# Fitting a nanobody to a bacterial hydrogenase maturation factor

How do you grip a surface that is both greasy and charged? That was the problem at this site on a bacterial hydrogenase maturation factor, where strands and loops set leucines, isoleucines and a phenylalanine beside aspartates and a histidine. Covering nonpolar groups is usually favorable, but taking water from a charge is costly unless something replaces it.

The target sequence was: MCLAIPAKITEIKNDSLATVDILGVTRDIALDLTPNAGVGDFVLVHAGFAIEVVDPEYAQETIDLVKQFPELIGAELPSAEVSAREETLR

The starting binder, a 118-residue nanobody, was: EVQLLESGGGEVQPGGSLRLSCAASGFTIDDGVLHWYRQAPGKQREWVSTIFSDNFTLYAESVKGRFTISRDNAKNTLYLQMSSLRAEDTAVYYCARTDEDKAFNLVWGQGTLVTVKP

Folding the sequences together gives this model.
Amino acid sequence: MCLAIPAKITEIKNDSLATVDILGVTRDIALDLTPNAGVGDFVLVHAGFAIEVVDPEYAQETIDLVKQFPELIGAELPSAEVSAREETLR
Amino acid sequence: EVQLLESGGGEVQPGGSLRLSCAASGFTIDDGVLHWYRQAPGKQREWVSTIFSDNFTLYAESVKGRFTISRDNAKNTLYLQMSSLRAEDTAVYYCARTDEDKAFNLVWGQGTLVTVKP
């Protein structure tokens, strides 16, 4: 189970792909499981999929908490998801 | 080549149960993101459930608590256990796999019909 940090949708590329910002890191995700998500929405991401559109206030509180405790960023970031996606680069 | 073949559909009465199977070839069932979708007559195809390679599962609100997605690695097969079936569950059910390395393209099965008769 990856720990999900809210991601902000910054661009919809097509019906099923979007670009998100996760703590300053940009990446593409699939919207197949959350077709109602749009630009400006915050989503939880698992294994490259948006899995839930979350309340903006809750999302911002979570992001603010992680920023206040930078050591959590290093230990609990979605580096496991990033590593899984980047295994083809090794 | 990735291929998916659904089976187990049929006619069932309201409140009944049915288990759908999706036999996979060209990949091992624990590799990738696997889904069930359905399409009722006259409606658009809708997402039903997903199981991720780490066994995390997710369900559409309309089926939560009644349907269970699972897989059997030994048989290379994905399952959808459906219970407490209702008339609105009548649809053609499809299994699908997302190819994360190819822009999240989906590979679809051919579908299996589930009919819930009053």
């Amino acid at each position: 189970m990856c720990l999900a940090i809210p991601a902000k949708i910054t661009e919809i590329k097509n019906d099923s792909l979007a670009t998100v910002d996760i703590l300053g890191v940009t990446r593409d995700i699939a919207l197949d499981l959350t077709p109602n998500a749009g630009v400006g929405d915050f989503v939880l991401v698992h294994a490259g999929f948006a899995i839930e559109v979350v309340d903006p206030e809750y999302a911002q509180e979570t992001i603010d908490l992680v920023k206040q405790f930078p050591e959590l960023i290093g230990a609990e970031l979605p580096s496991a998801e990033v590593s899984a996606r980047e295994e083809t680069l090794r | 080549e990735v291929q998916l073949l659904e089976s187990g559909g049929g006619e069932v009465q309201p409140g009944g149960s049915l288990r759908l199977s999706c036999a996979a070839s060209g990949f091992t069932i624990d590799d990738g993101v696997l889904h069930w979708y359905r399409q009722a007559p006259g409606k658009q195809r809708e997402w039903v459930s997903t199981i991720f390679s780490d066994n995390f599962t997710l369900y559409a609100e309309s089926v939560k608590g009644r349907f269970t997605i699972s897989r059997d690695n030994a048989k290379n097969t994905l399952y959808l256990q459906m219970s407490s079936l209702r008339a609105e569950d009548t649809a053609v059910y499809y299994c699908a796999r997302t190819d994360e390395d190819k822009a999240f393209n989906l590979v679809w099965g051919q579908g299996t019909l589930v009919t819930v008769k009053p």

The structures came from a model, and the effects on binding were computed from them, not measured. Residues are numbered sequentially along each chain, not by an antibody scheme.

At the start, binder residues V33 and H35 in CDR1, F52 in CDR2, and T98 and F104 in CDR3 gathered around target F49, while the binder's W47 and T50 met target L33. A script chose the swaps, and each variant was compared with the baseline, the best design up to that point.

## F52T and L106R

Binder F52 lay against target L33, H46, A47 and F49, while L106 in CDR3 grazed target D32. The predicted outcome of swapping them for threonine and arginine was a loss of binding, so the baseline stood. The variant could not be placed reliably. Losing the broad ring was a plausible cause, but the two swaps could not be separated.

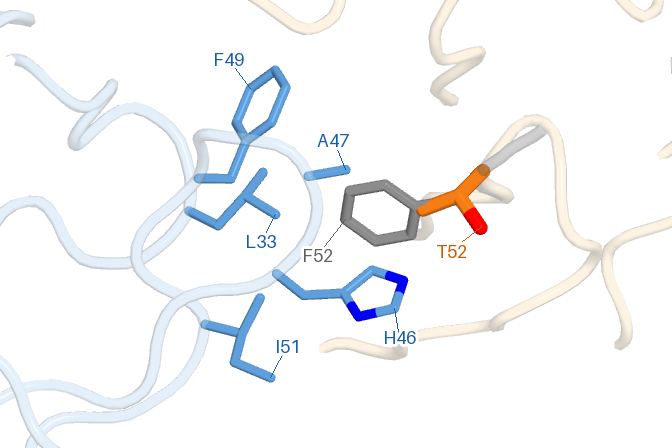
F52T on the earlier pose, with the old side chain gray, the new one orange, and target L33, H46, A47, F49 and I51 blue. Each close-up shows one of several predicted models, with close polar atoms joined by dashes; the discussion ignores those that don't recur across predictions.

## D54L and D101G

D54 in CDR2 hydrogen-bonded to target H46, whereas D101 in CDR3 had no steady partner. With leucine and glycine in their places, the modelled association was disfavored relative to the baseline. No dependable pose emerged. Leucine's side chain cannot make that hydrogen bond, though glycine might also have loosened CDR3.

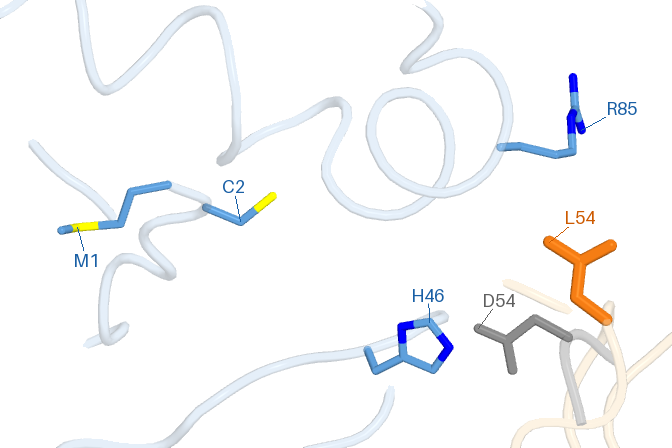
D54L, with target M1, C2, H46 and R85.

## E100V and L106K

In CDR3, E100 only brushed target A47, as L106 did target D32. There was reason to expect that valine and lysine here made binding much stronger, and the pair entered the baseline.

V100 now rested on target F49, and K106 formed a salt bridge with target D32. Binder F104 left F49 and gained target D28 and I29. Matching nonpolar with nonpolar and plus with minus probably helped, though this variant could not apportion the credit.

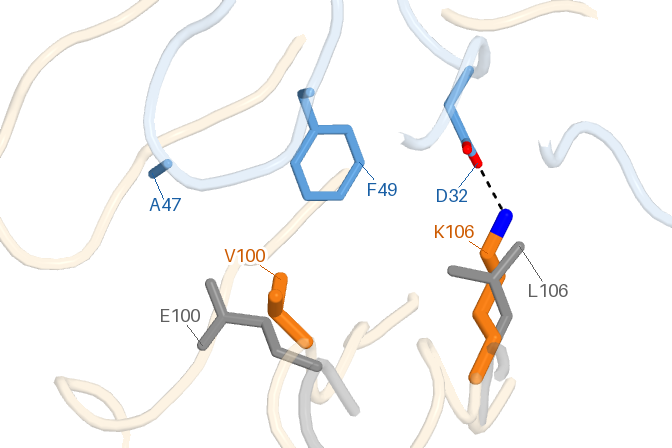
E100V and L106K, with the old binder on the new pose and target D32, A47 and F49.

## A103G

A103 in CDR3 had no lasting contact with the target. Put simply, the glycine version was predicted to stick about as before, and it was not kept. G103 skimmed target L17, and the missing methyl group had apparently contributed little.

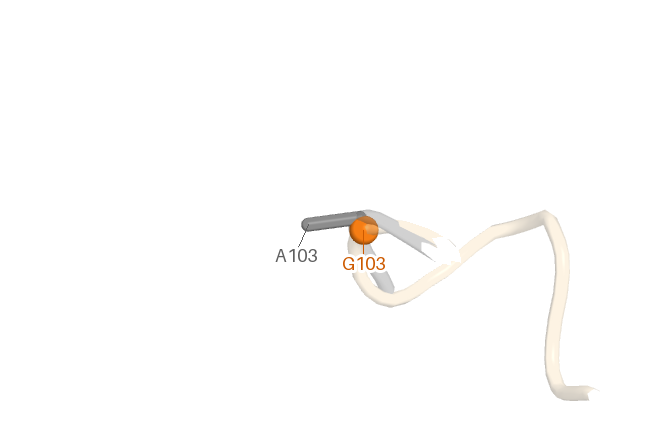
A103G, with no target residue close enough to draw.

## F104N

Next door, binder F104 spread across target L17, D28, I29, A30 and G48. The computed outcome of swapping it for asparagine was a large loss of binding. The pose became uncertain, and a small polar amide was probably a poor substitute for a ring on this mostly nonpolar patch.

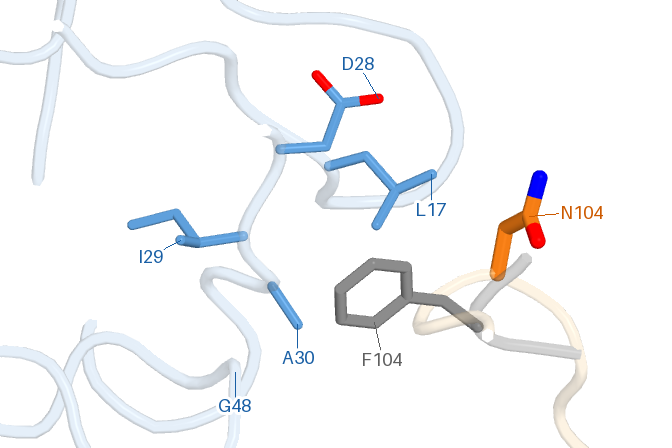
F104N on the earlier pose, with target L17, D28, I29, A30 and G48.

## V33P and S53P

Binder V33 touched target F49, while S53 in CDR2 had no steady contact. With proline at both, the predicted association was disfavored relative to the baseline. P33 still met F49 and P53 still had no partner, so the contacts did not explain the loss. Proline's restricted backbone may have strained either loop.

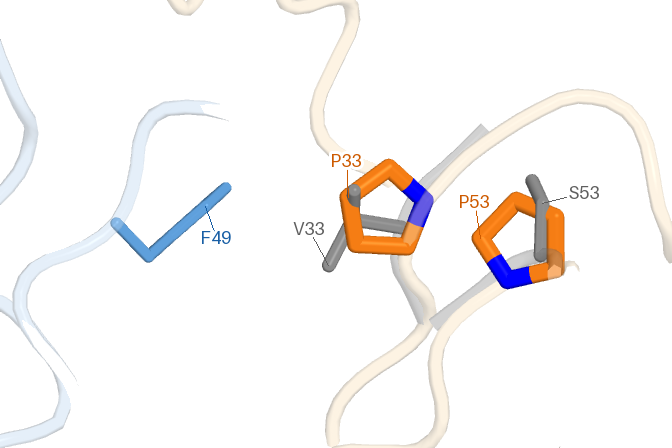
V33P and S53P, with the old binder on the new pose and target F49.

## H35V and F104K

Binder H35 leaned on target F49, and binder F104 covered the patch around target L17 and A30. There was reason to expect that valine and lysine, respectively, made binding much weaker. No reliable placement emerged. A charge on that patch seemed a likely liability, but shortening residue 35 could also have hurt.

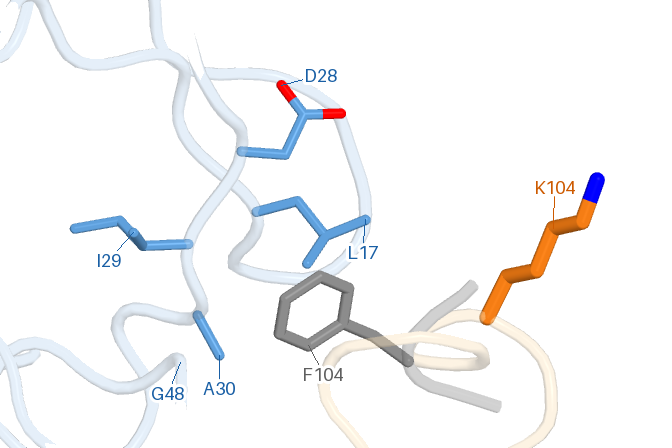
F104K on the earlier pose, with target L17, D28, I29, A30 and G48.

## F52L and F56R

In CDR2, F52 spanned target L33, H46, A47 and F49, and F56 met target H46 and I51. Swapping these rings for leucine and arginine was predicted to make the binder stick far less tightly. L52 retained only H46, and R56 just grazed H46 and I51. Thinner nonpolar coverage was the likely reason, with each swap's share unknown.

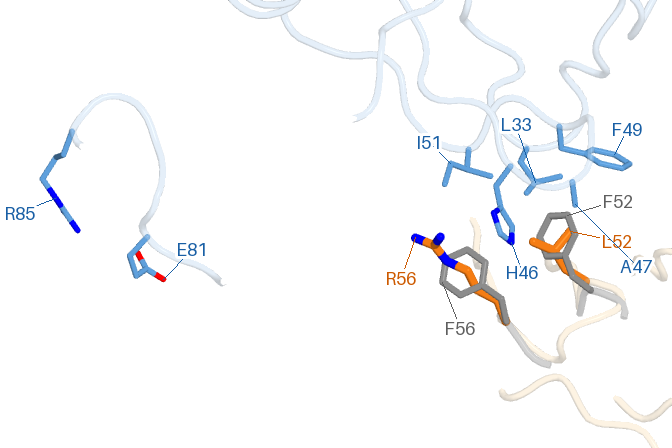
F52L and F56R, with target L33, H46, A47, F49, I51, E81 and R85.

## T50E and F56Y

Also in CDR2, T50 sat against target L33, and F56 against target H46 and I51. The modelled outcome of introducing glutamate and tyrosine was a large loss of binding. There was no trustworthy pose to inspect. An acid beside a leucine, near target D32, looked the harsher change, although tyrosine was never tried alone.

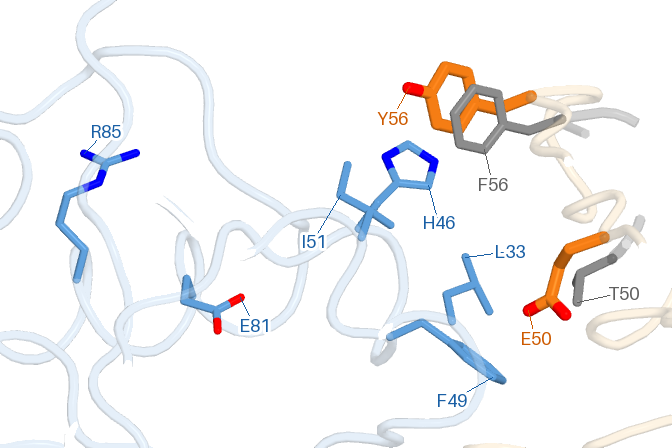
T50E and F56Y, with target L33, H46, F49, I51, E81 and R85.

## F104K

Here lysine alone replaced binder F104, the ring over target L17, D28, I29, A30 and G48. The computed association was strongly disfavored relative to the baseline. K104 kept only a glancing touch on L17 and made no salt bridge with D28. This swap therefore sufficed for a large predicted loss without H35V, probably because a flexible charged chain could not replace a flat nonpolar face.

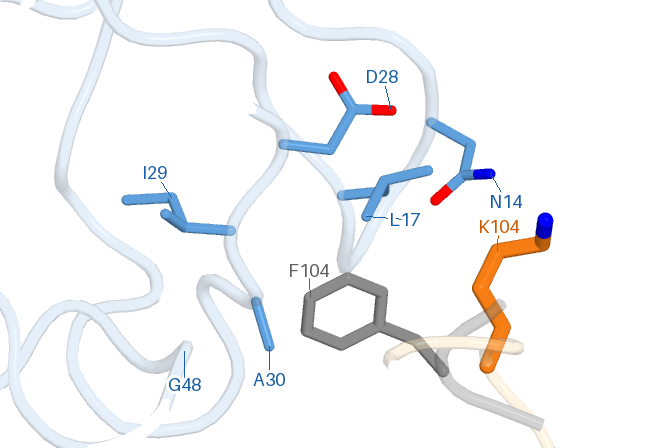
F104K, with target N14, L17, D28, I29, A30 and G48.

## F56A

Binder F56, in contact with target H46 and I51, became alanine. There was reason to expect that binding was neither stronger nor weaker, and the baseline stayed. A56 barely reached H46 and no longer met I51. The ring thus seemed dispensable: a visible contact need not be a valuable one.

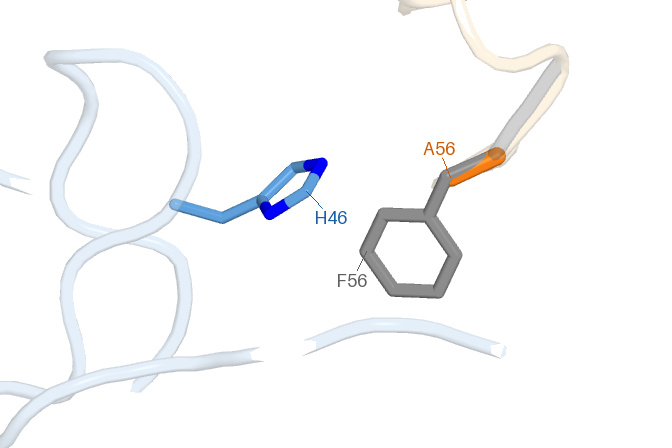
F56A, with the old binder on the new pose and target H46.

## T98F

T98 in CDR3 rested against target F49. Put simply, phenylalanine here was predicted to make the binder stick far less tightly.

F98 reached target D32 as well as F49, and binder V100 gained target A30 and G48. But the hydrogen bond from framework Y37 to D32 vanished, binder L58 lost target L33, and binder F104 lost target D28. The bulky ring may have crowded the aspartate while depriving it of a polar partner.

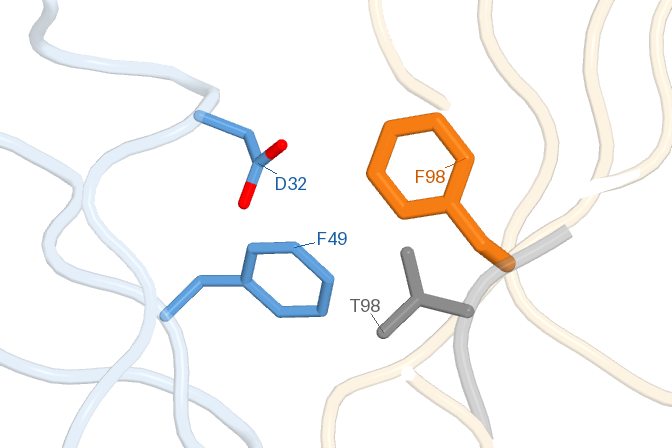
T98F, with target D32 and F49.

## F52I

Isoleucine replaced binder F52, which had touched target L33, H46, A47 and F49. The predicted outcome was a loss of binding. I52 held H46 and A47 but missed L33 and F49, and binder D54 lost its hydrogen bond to H46. Being nonpolar was apparently not enough without the ring's reach.

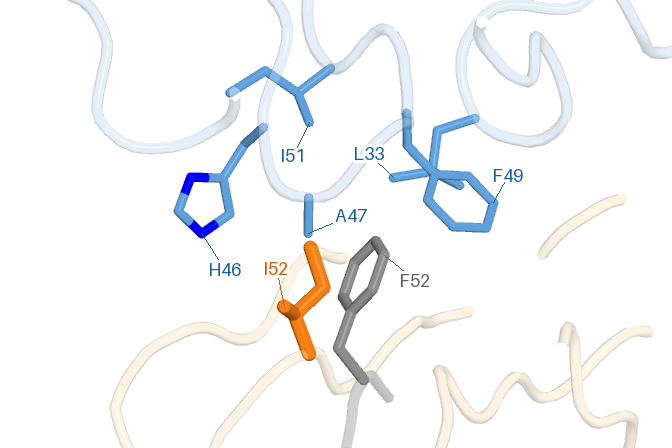
F52I, with target L33, H46, A47, F49 and I51.

## F104L

Leucine took the place of binder F104 over target L17, D28, I29, A30 and G48. The modelled association was disfavored relative to the baseline. L104 kept L17, I29 and A30 but lost D28 and G48, and binder V100 came off target F49. The penalty was milder than with asparagine or lysine, suggesting that a nonpolar chain did part of the ring's job.

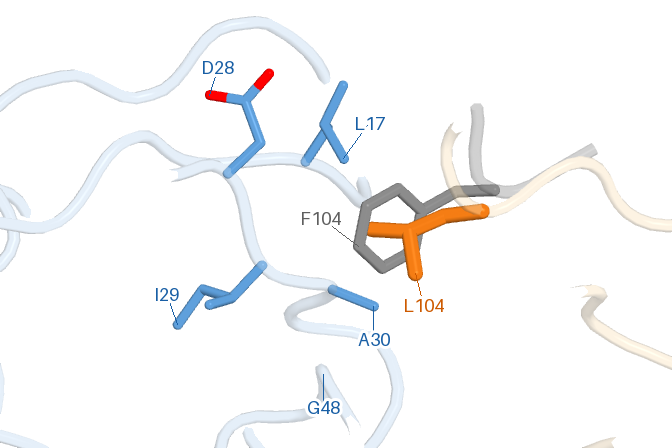
F104L, with target L17, D28, I29, A30 and G48.

## V100E

Binder V100, lying on target F49, returned to glutamate while binder K106 remained. There was reason to expect much weaker binding.

The pose shifted, and E100 merely brushed target A47. Binder A103 moved onto F49, and binder F104 lost target D28, I29 and A30. Valine therefore mattered to the prediction in its own right, perhaps by seating CDR3 so that F104 could cover its patch.

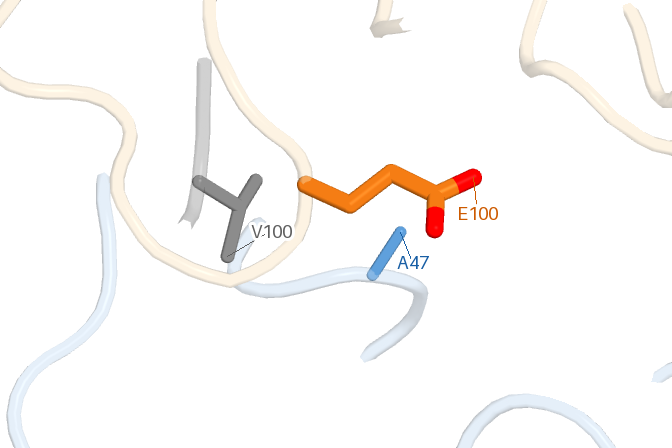
V100E, with the old binder on the new pose and target A47.

## L58F

L58 in CDR2 contacted target L33 and I51. Put simply, phenylalanine here was predicted to make the binder stick more tightly, and it joined the baseline. F58 kept the same partners, while binder H35 and W47 gained contact with target D32. The larger ring may have filled this nonpolar space better and settled its neighbors against the target.

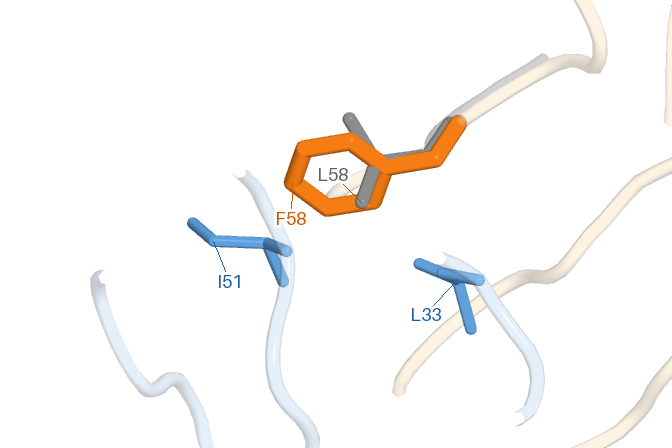
L58F, with target L33 and I51.

## D30S and N55G

Neither D30 in CDR1 nor N55 in CDR2 had a steady target contact. The computed outcome of swapping them for serine and glycine was no real change in binding, so neither was retained. The new residues found no partners either, which probably explained the indifference.

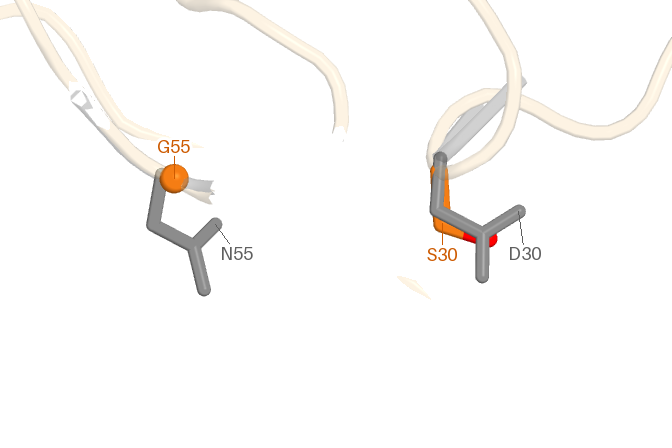
D30S and N55G, with no target residue close enough to draw.

## F104L with F58 present

Binder F104 still covered target L17, D28, I29, A30 and G48 when leucine was tried again. The predicted association was disfavored relative to the updated baseline. Once more L104 held only L17, I29 and A30, suggesting that the added ring in CDR2 did not relieve the need for one here.

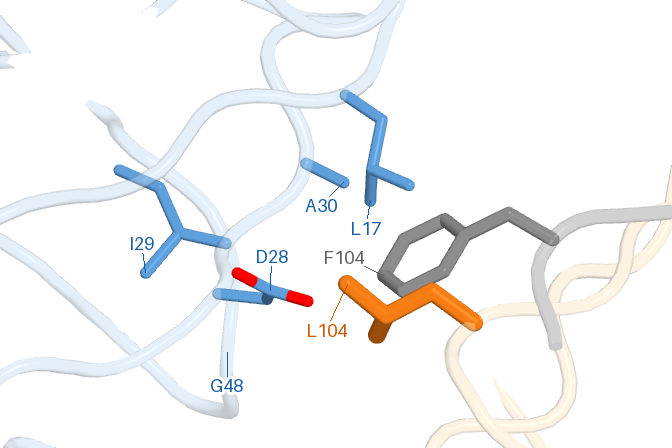
F104L, with target L17, D28, I29, A30 and G48.

## E100V, L106K and L58F together

The best design carried these three swaps and was predicted to bind far better than the start, with moderate confidence in its modelled interface.

Its sequence was: EVQLLESGGGEVQPGGSLRLSCAASGFTIDDGVLHWYRQAPGKQREWVSTIFSDNFTFYAESVKGRFTISRDNAKNTLYLQMSSLRAEDTAVYYCARTDVDKAFNKVWGQGTLVTVKP

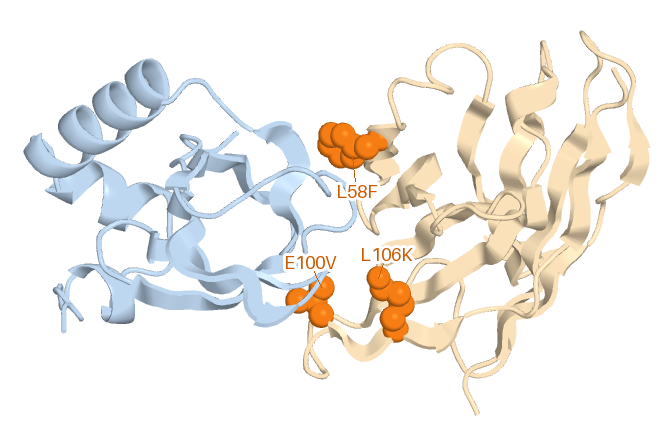
The final complex, with the target pale blue, the binder pale orange, and side chains that differ from the start as orange spheres.

So what did this target want? The predictions favored phenylalanine at binder position 104 over the patch around target L17 and A30, at 52 across target L33, H46, A47 and F49, and at 58 against target L33 and I51. Aliphatic side chains fared worse at each. Beside target F49, they favored nonpolar valine at binder 100 and compact threonine at 98.

The favored design also gave polar groups partners, with binder K106 and Y37 meeting target D32 and binder D54 meeting target H46, although none was tested alone. Binder positions 30, 55, 56 and 103 tolerated smaller residues.

The predictions argued against polar or charged side chains at binder 104, an acid at 100 and a bulky ring at 98. More tentatively, because the evidence came from paired swaps, they also disfavored an acid at 50 and prolines at 33 and 53.